# Designing a helical minibinder against MARCO

The target is the macrophage receptor MARCO from the sea cucumber Holothuria leucospilota, and the binder is a helical protein of 64 residues. Every structure here is a computer model, and every outcome is a prediction drawn from such models, with nothing measured.

Target sequence: MYVHFSQTSDGLQGIRLTDATNSLSGRVKILYDNQWGFVCGDDQWDLNDARVVCRQLGYDKATQIYTFSPRRVPKIVWMSNVQCRGNETSISSCRHERFRQGSCSIGKYAGVACQGKCIQYLNTHTCKQEAFCTNS

Starting design: MSKKERDEYMKEWLEALKDANIKEIKELLDDIRDYMMNPKYRPVMEKLYKIYEKKLKELEKAAQ

Co-folded model of the target and the binder:
Amino acid sequence: MYVHFSQTSDGLQGIRLTDATNSLSGRVKILYDNQWGFVCGDDQWDLNDARVVCRQLGYDKATQIYTFSPRRVPKIVWMSNVQCRGNETSISSCRHERFRQGSCSIGKYAGVACQGKCIQYLNTHTCKQEAFCTNS
Amino acid sequence: MSKKERDEYMKEWLEALKDANIKEIKELLDDIRDYMMNPKYRPVMEKLYKIYEKKLKELEKAAQ
Repeated sequence: MYVHFSQTSDGLQGIRLTDATNSLSGRVKILYDNQWGFVCGDDQWDLNDARVVCRQLGYDKATQIYTFSPRRVPKIVWMSNVQCRGNETSISSCRHERFRQGSCSIGKYAGVACQGKCIQYLNTHTCKQEAFCTNS
Repeated sequence: MSKKERDEYMKEWLEALKDANIKEIKELLDDIRDYMMNPKYRPVMEKLYKIYEKKLKELEKAAQ
């Protein structure tokens, strides 16, 4: 699981992905006011936003966006209507709305899939050329 | 948090656990760990963590 902590020029203290599948994809969490919270996966959530998130986490690029609809427990949401151009260094520099202890009315939370730089290597067990993608 | 707020908050998390599968429990445990970083939520979350972890271990054993 990859975590990025940042300076608090606008109050954003960190960003990370969390999911059961792998460290390159998952739900986006933002550390604000010393509390991890989610980003709303509304109709503004797109690949440009994902590129900024993935770059901020130290990955090379974003490959996909997705949303999650888990309505089992109350969730803290910090940002909605995120509208990145795609070249920002932090999601906090993108146009956005903030909620504090609010809900995401659409009931979906933002997710991304990232990809690090890829290198090829020979797998000594399979004797096949394979790609290994890392967080560079 | 008032006592009433803690009790209702706890109830919602326990309801979510009743029919959760292994993947969902692991995701919720990640959220519980995040909320434990906040002193306001920590006492409730420490209790929930133990309950969720016990259930996860039971389900993992049953899946063997």

The starting design lays its second helix across a patch of target strands and loops. The binder's Asp30, Asp31 and Asp34 form salt bridges with a basic cluster made of the target's Arg16, Arg27, Lys29 and Lys75. Further along, the binder's Met37 rests on target Trp36, and its Asn38 hydrogen-bonds to target Gln35.

The binder also meets a target loop running from Arg71 to Ile76. Its Tyr9 and Glu12, on helix 1, lie against Pro74 of this loop, its Trp13 and Leu28 against Val73, and its Tyr35 and Tyr41 against Ile76.

Each step makes one or more mutations in the binder and is compared with the template, the best design up to that point.

Step 1. Asp31Tyr ranks far worse, so the starting design remains the template. On helix 2, Asp31 forms salt bridges with the target's Arg27, Lys29 and Lys75 and touches its Phe38. With tyrosine there, the binder cannot be placed with confidence. The likely explanation is that a bulky, neutral ring cannot stand in for a compact carboxylate among so many positive charges.

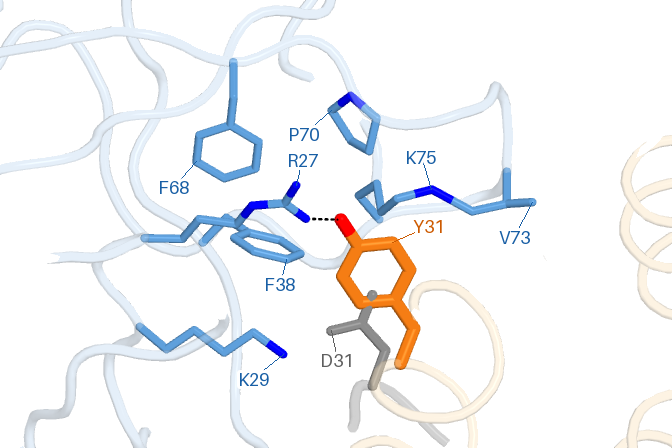
Asp31Tyr, with the old side chain in gray, the new one in orange and target residues, including Arg27, Lys29, Phe38 and Lys75, in blue. Throughout, dashed lines are the polar contacts of just the one model drawn; the text follows the consensus of the predictions, so the two can differ.

Step 2. Tyr9Trp + Glu12Tyr is expected to enhance affinity and becomes the template. Both helix 1 positions lie against target Pro74 before and after, and the binder's Ala16 now meets target Arg71. Aromatic rings stack well on proline, so broader ring surfaces plausibly cover it better. Because the mutations arrive together, neither can be credited alone.

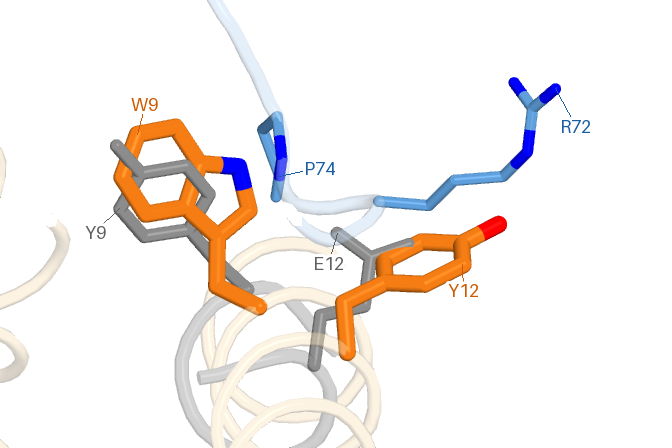
Tyr9Trp + Glu12Tyr beside target Arg72 and Pro74.

Step 3. Met37Thr leaves predicted affinity about the same and is not adopted. Met37, at the end of helix 2, leans on target Trp36, whereas the shorter threonine only grazes target Asn34. The methionine's contact therefore seems to contribute little, a reminder that touching the target does not always make a residue important.

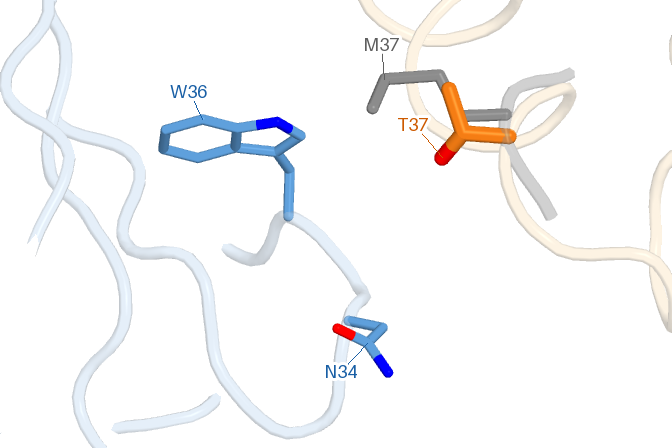
Met37Thr near target Asn34 and Trp36.

Step 4. Glu27Leu outperforms the template in silico and is carried forward. Glu27, on helix 2, engages target Arg27 through a backbone hydrogen bond, with no salt bridge. Leucine settles against both Asp19 and Arg27 of the target. Charged side chains have nonpolar stems that can serve as packing surfaces, and leucine probably exploits these while removing a negative charge near the target's aspartate.

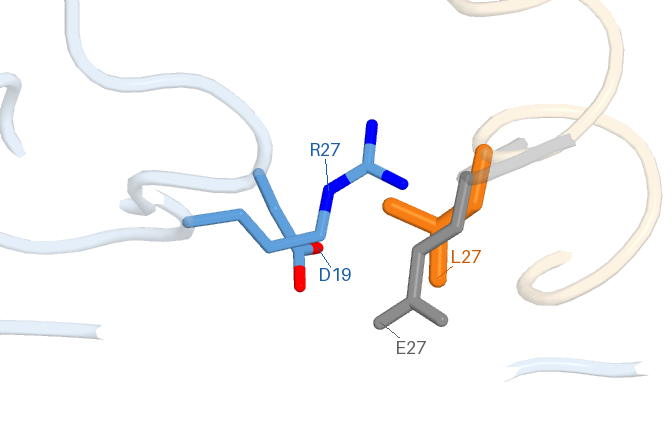
Glu27Leu with target Asp19 and Arg27.

Step 5. With Leu27Ala, predicted affinity is lower, and Leu27 stays. Alanine scarcely reaches the target's Asp19 and Arg27, and a new contact between binder Leu28 and target Arg71 does not make up the difference. Since alanine is also uncharged, the position appears to reward a side chain large enough to fill the space, beyond any benefit of losing the glutamate.

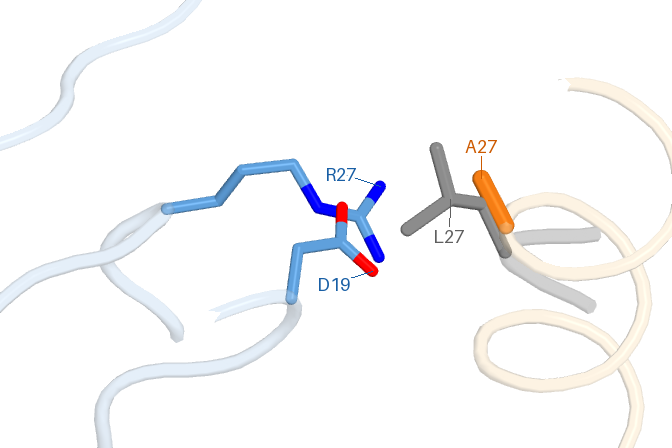
Leu27Ala with target Asp19 and Arg27.

Step 6. Tyr41Met is disfavored by the calculation and is dropped. In the current template, Tyr41 on helix 3 hydrogen-bonds to target Gln101. Methionine cannot reproduce that bond and lies against target Ile76 instead. The hydroxyl, the rigid ring or both seem more useful here than a flexible nonpolar chain.

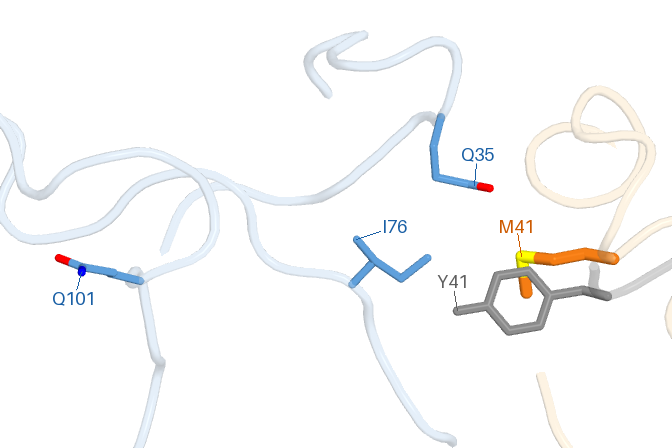
Tyr41Met among target Gln35, Ile76 and Gln101.

Step 7. Asp30Tyr ranks worse, leaving the template unchanged. Asp30 forms salt bridges with the target's Arg16, Arg27 and Lys29 and sits against its Thr18. Tyrosine gives all of this up for a contact with target Met1. As at neighboring position 31, aromatic surface looks like a poor exchange for negative charge facing the basic cluster.

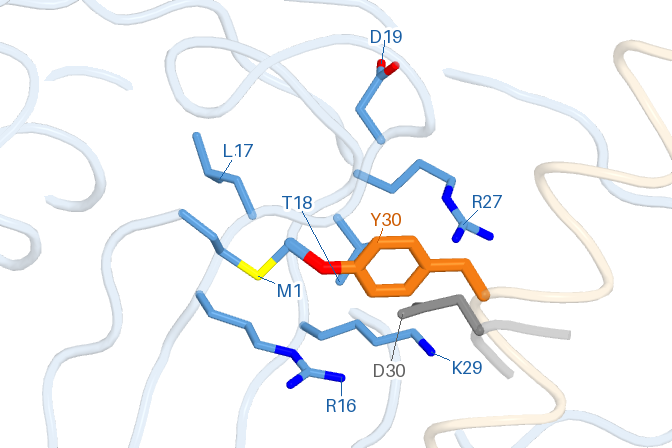
Asp30Tyr with target Met1, Arg16, Thr18, Arg27 and Lys29.

Step 8. Tyr35Trp is favored by the calculation and joins the template. Tyr35, on helix 2, hydrogen-bonds to the backbone of target Pro74 and rests on target Ile76. Tryptophan keeps a hydrogen bond to that backbone and spreads across Pro74, Lys75 and Ile76. Its indole offers both an NH donor and a larger face, which probably lets it add packing without sacrificing the polar interaction.

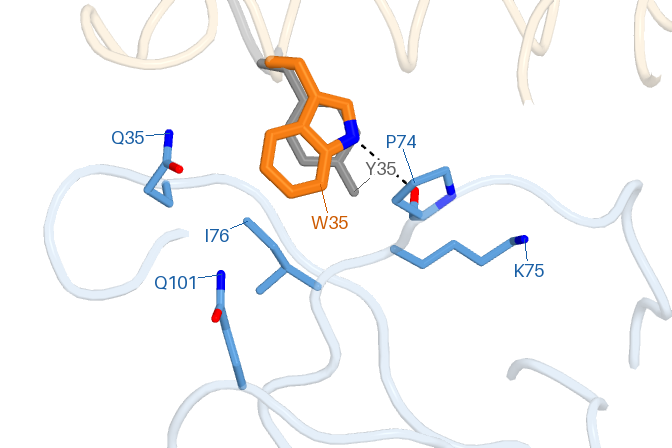
Tyr35Trp against target Pro74, Lys75 and Ile76.

Step 9. Leu28Asn is expected to reduce affinity greatly and is discarded. Leu28, on helix 2, lies against target Val73, while asparagine holds no lasting contact with the target. Binder Asp19 and Ala20 also lose hold of target Arg71, although binder Asp31 regains target Phe38 and Lys75. A polar amide is ill suited to a valine surface, and the wider changes suggest that leucine also helps position helix 1 against the loop.

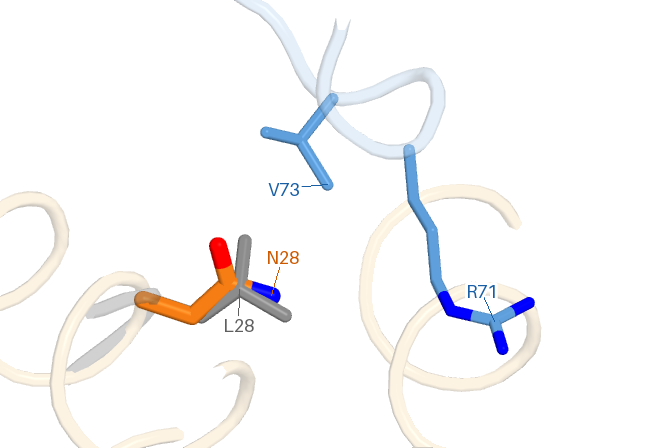
Leu28Asn near target Arg71 and Val73.

Step 10. Trp9Val + Asp31Arg underperforms badly in silico, and neither mutation is kept. In the template, Trp9 covers target Pro74 and Asp31 pairs with target Arg27 and Lys29; the mutant yields no reliable binding arrangement. Arginine brings positive charge into a positive patch, and valine removes a broad ring. Step 1 makes the loss of Asp31 a strong suspect, but this pair cannot separate the effects.

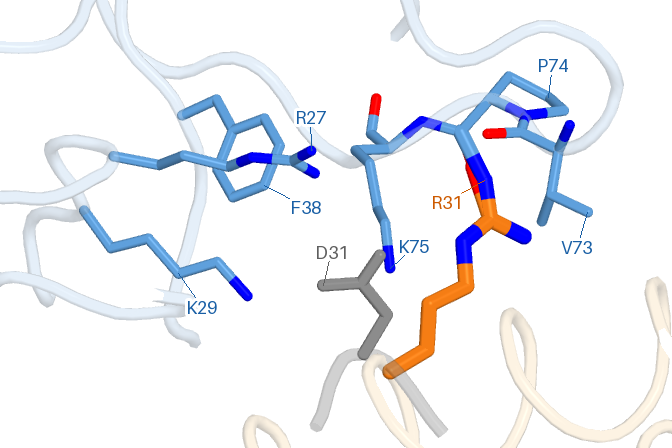
Asp31Arg facing target Arg27, Lys29, Phe38 and Lys75.

Step 11. Ala16Val ranks worse, so alanine is retained. On helix 1, Ala16 sits against target Arg71 and shares a backbone hydrogen bond with it. Valine touches both Arg71 and Val73 of the target, but that bond disappears, as does the contact of binder Ala20 with Arg71. Despite some new contacts on helix 2, the extra bulk may keep helix 1 from seating closely against the loop.

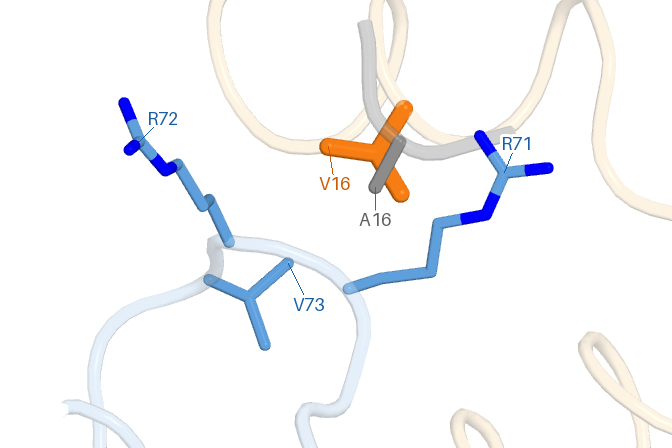
Ala16Val beside target Arg71, Arg72 and Val73.

Step 12. Predicted affinity is higher with Asp19Thr + Lys23Arg, which becomes the template. On helix 1, binder Thr19 replaces the aspartate's salt bridge to target Arg71 with a hydrogen bond and preserves the backbone bond. On helix 2, Lys23 only brushes the target's Asp19 and Ala20, whereas arginine forms a salt bridge with that aspartate. Around target Arg71, binder Leu28 gains a contact, Ala20 loses one and Ala16 loses its backbone bond. The new charge pair is a plausible source of the gain, though neither mutation is tested alone.

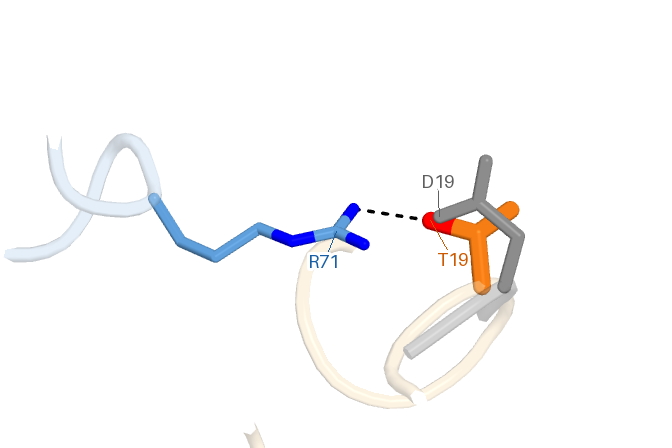
Asp19Thr with target Arg71.

Step 13. Leu48Ile makes no clear difference to the ranking, and leucine stays. Neither side chain at this helix 3 position keeps in contact with the target, so a neutral result for a conservative swap is unsurprising. Binder Leu28 slips off target Val73 at no evident cost, which suggests that this contact alone does not explain step 9.

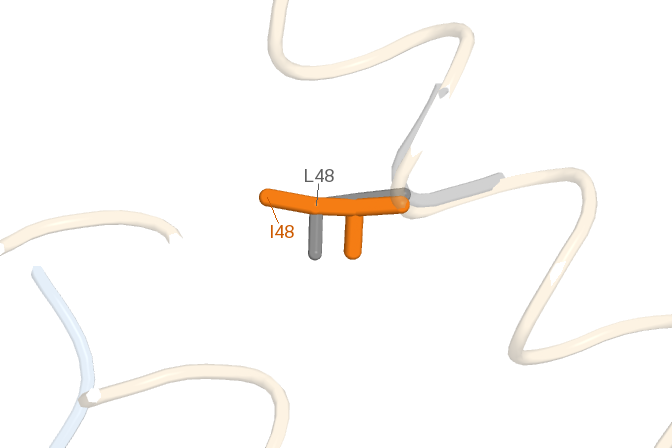
Leu48Ile, with no target residue near enough to be drawn.

Step 14. Thr19Ser performs on a par with the template in silico and is not taken up. Serine makes the same backbone and side-chain hydrogen bonds to target Arg71 as threonine. The hydroxyl they share appears sufficient, with threonine's methyl group adding little.

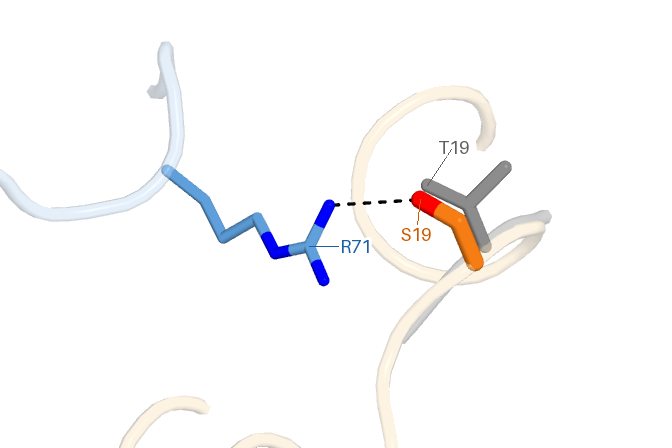
Thr19Ser with target Arg71.

Step 15. Asp34His is strongly disfavored by the calculation, so Asp34 is kept. This helix 2 aspartate pairs with the target's Arg16 and Lys29 and rests on its Trp36. With histidine, the binder docks differently, and the new side chain lies against target Ile76 and Trp78. Histidine cannot supply the negative charge, and the shift suggests that these salt bridges help set the orientation of the whole binder.

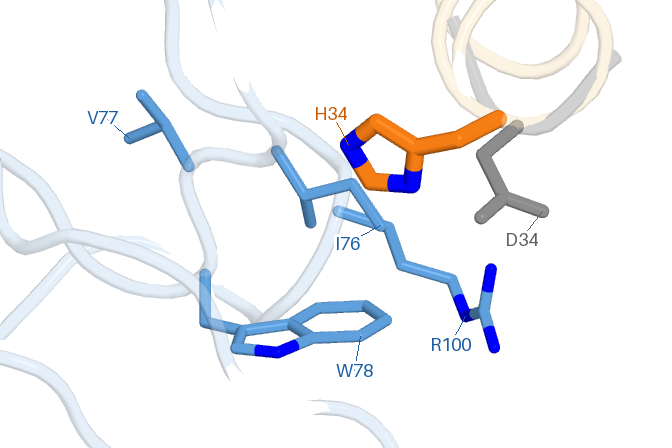
Asp34His near target Ile76 and Trp78, with the old binder laid onto the new pose.

Step 16. Ala16Val + Leu27Pro ranks far worse, and the template stands. Ala16 normally meets target Arg71, while Leu27 lies on target Asp19 and Arg27 and has a backbone hydrogen bond with the latter. The double mutant has no trustworthy docked position. Valine was already unfavorable in step 11, and proline, which lacks a backbone NH, probably adds to the damage by distorting helix 2 just ahead of its aspartates.

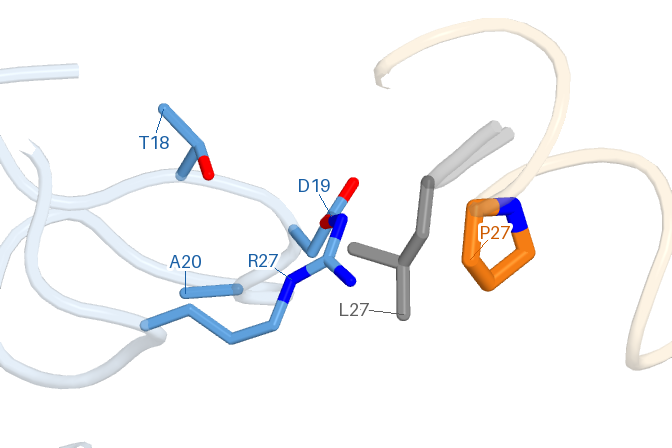
Leu27Pro near target Thr18, Asp19, Ala20 and Arg27.

Step 17. Ala16Leu gives much lower predicted affinity and is set aside. Leucine makes a backbone hydrogen bond to target Arg71 but packs against Arg72 instead of Arg71. Meanwhile binder Trp13 leaves target Val73, Thr19 loses its backbone bond to Arg71, and Lys26 leaves target Ala20. Taken with the valine result, this points to a tight space where a larger side chain displaces its neighbors.

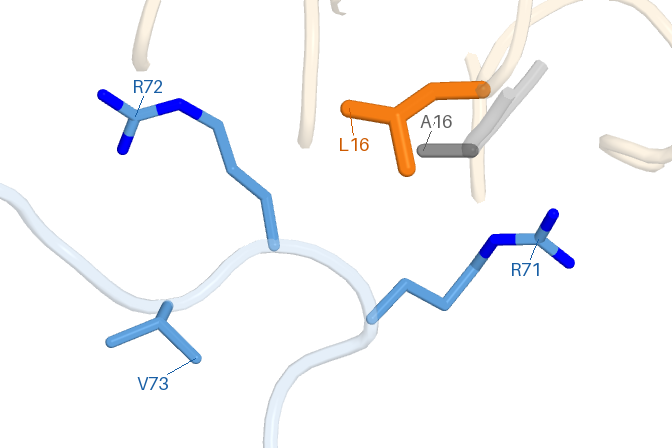
Ala16Leu beside target Arg71, Arg72 and Val73.

Step 18. Tyr12Leu + Met37Gln ranks about level with the template and is not carried forward. Leucine takes over the tyrosine's contact with target Pro74, glutamine only skims the target Trp36 on which methionine rested, and binder Leu28 again loses target Val73. Unless the effects cancel, position 12 does not require an aromatic ring, and position 37 is as tolerant as step 3 implied.

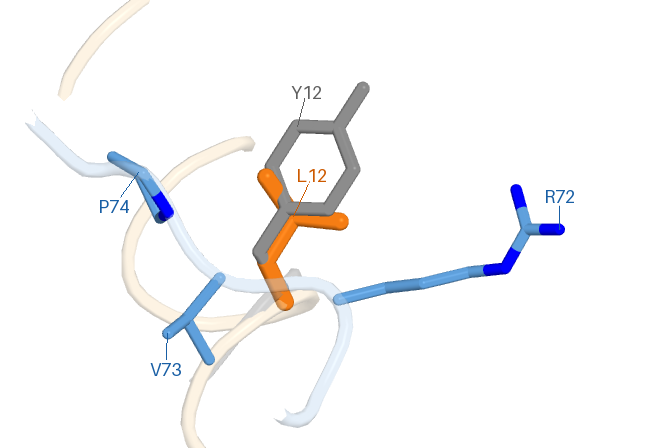
Tyr12Leu near target Arg72, Val73 and Pro74.

The best design is the template from step 12, carrying Tyr9Trp + Glu12Tyr + Asp19Thr + Lys23Arg + Glu27Leu + Tyr35Trp. It ranks far better than the starting design, and its interface is predicted with confidence.

Final design: MSKKERDEWMKYWLEALKTANIREIKLLLDDIRDWMMNPKYRPVMEKLYKIYEKKLKELEKAAQ

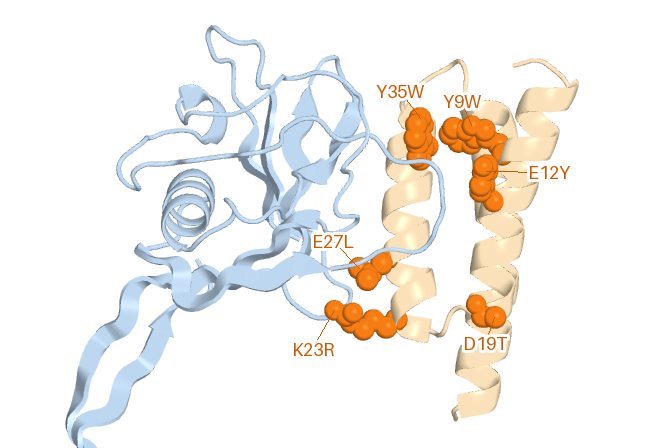
The final complex, with the target in pale blue, the binder in pale orange and the side chains that differ from the start as orange spheres.

What does this target want from a binder? Above all, the predictions favor aspartates at binder positions 30, 31 and 34, facing the target's Arg16, Arg27 and Lys29. Beside them, they favor leucine at 27 over glutamate or alanine, and arginine at 23, reaching target Asp19, in combination with a small hydroxyl side chain at 19 for target Arg71.

Along the target's loop from Arg71 to Ile76, the predictions favor nonpolar cover: tryptophan at binder position 35, leucine at 28, and tryptophan at 9 paired with tyrosine or perhaps leucine at 12. Position 16 does best as a small alanine, and 41 prefers tyrosine to methionine, while 37 and 48 tolerate the changes tried. The things to avoid are neutral or positive replacements for the helix 2 aspartates, a polar residue at 28, extra bulk at 16 and, most likely, proline within helix 2.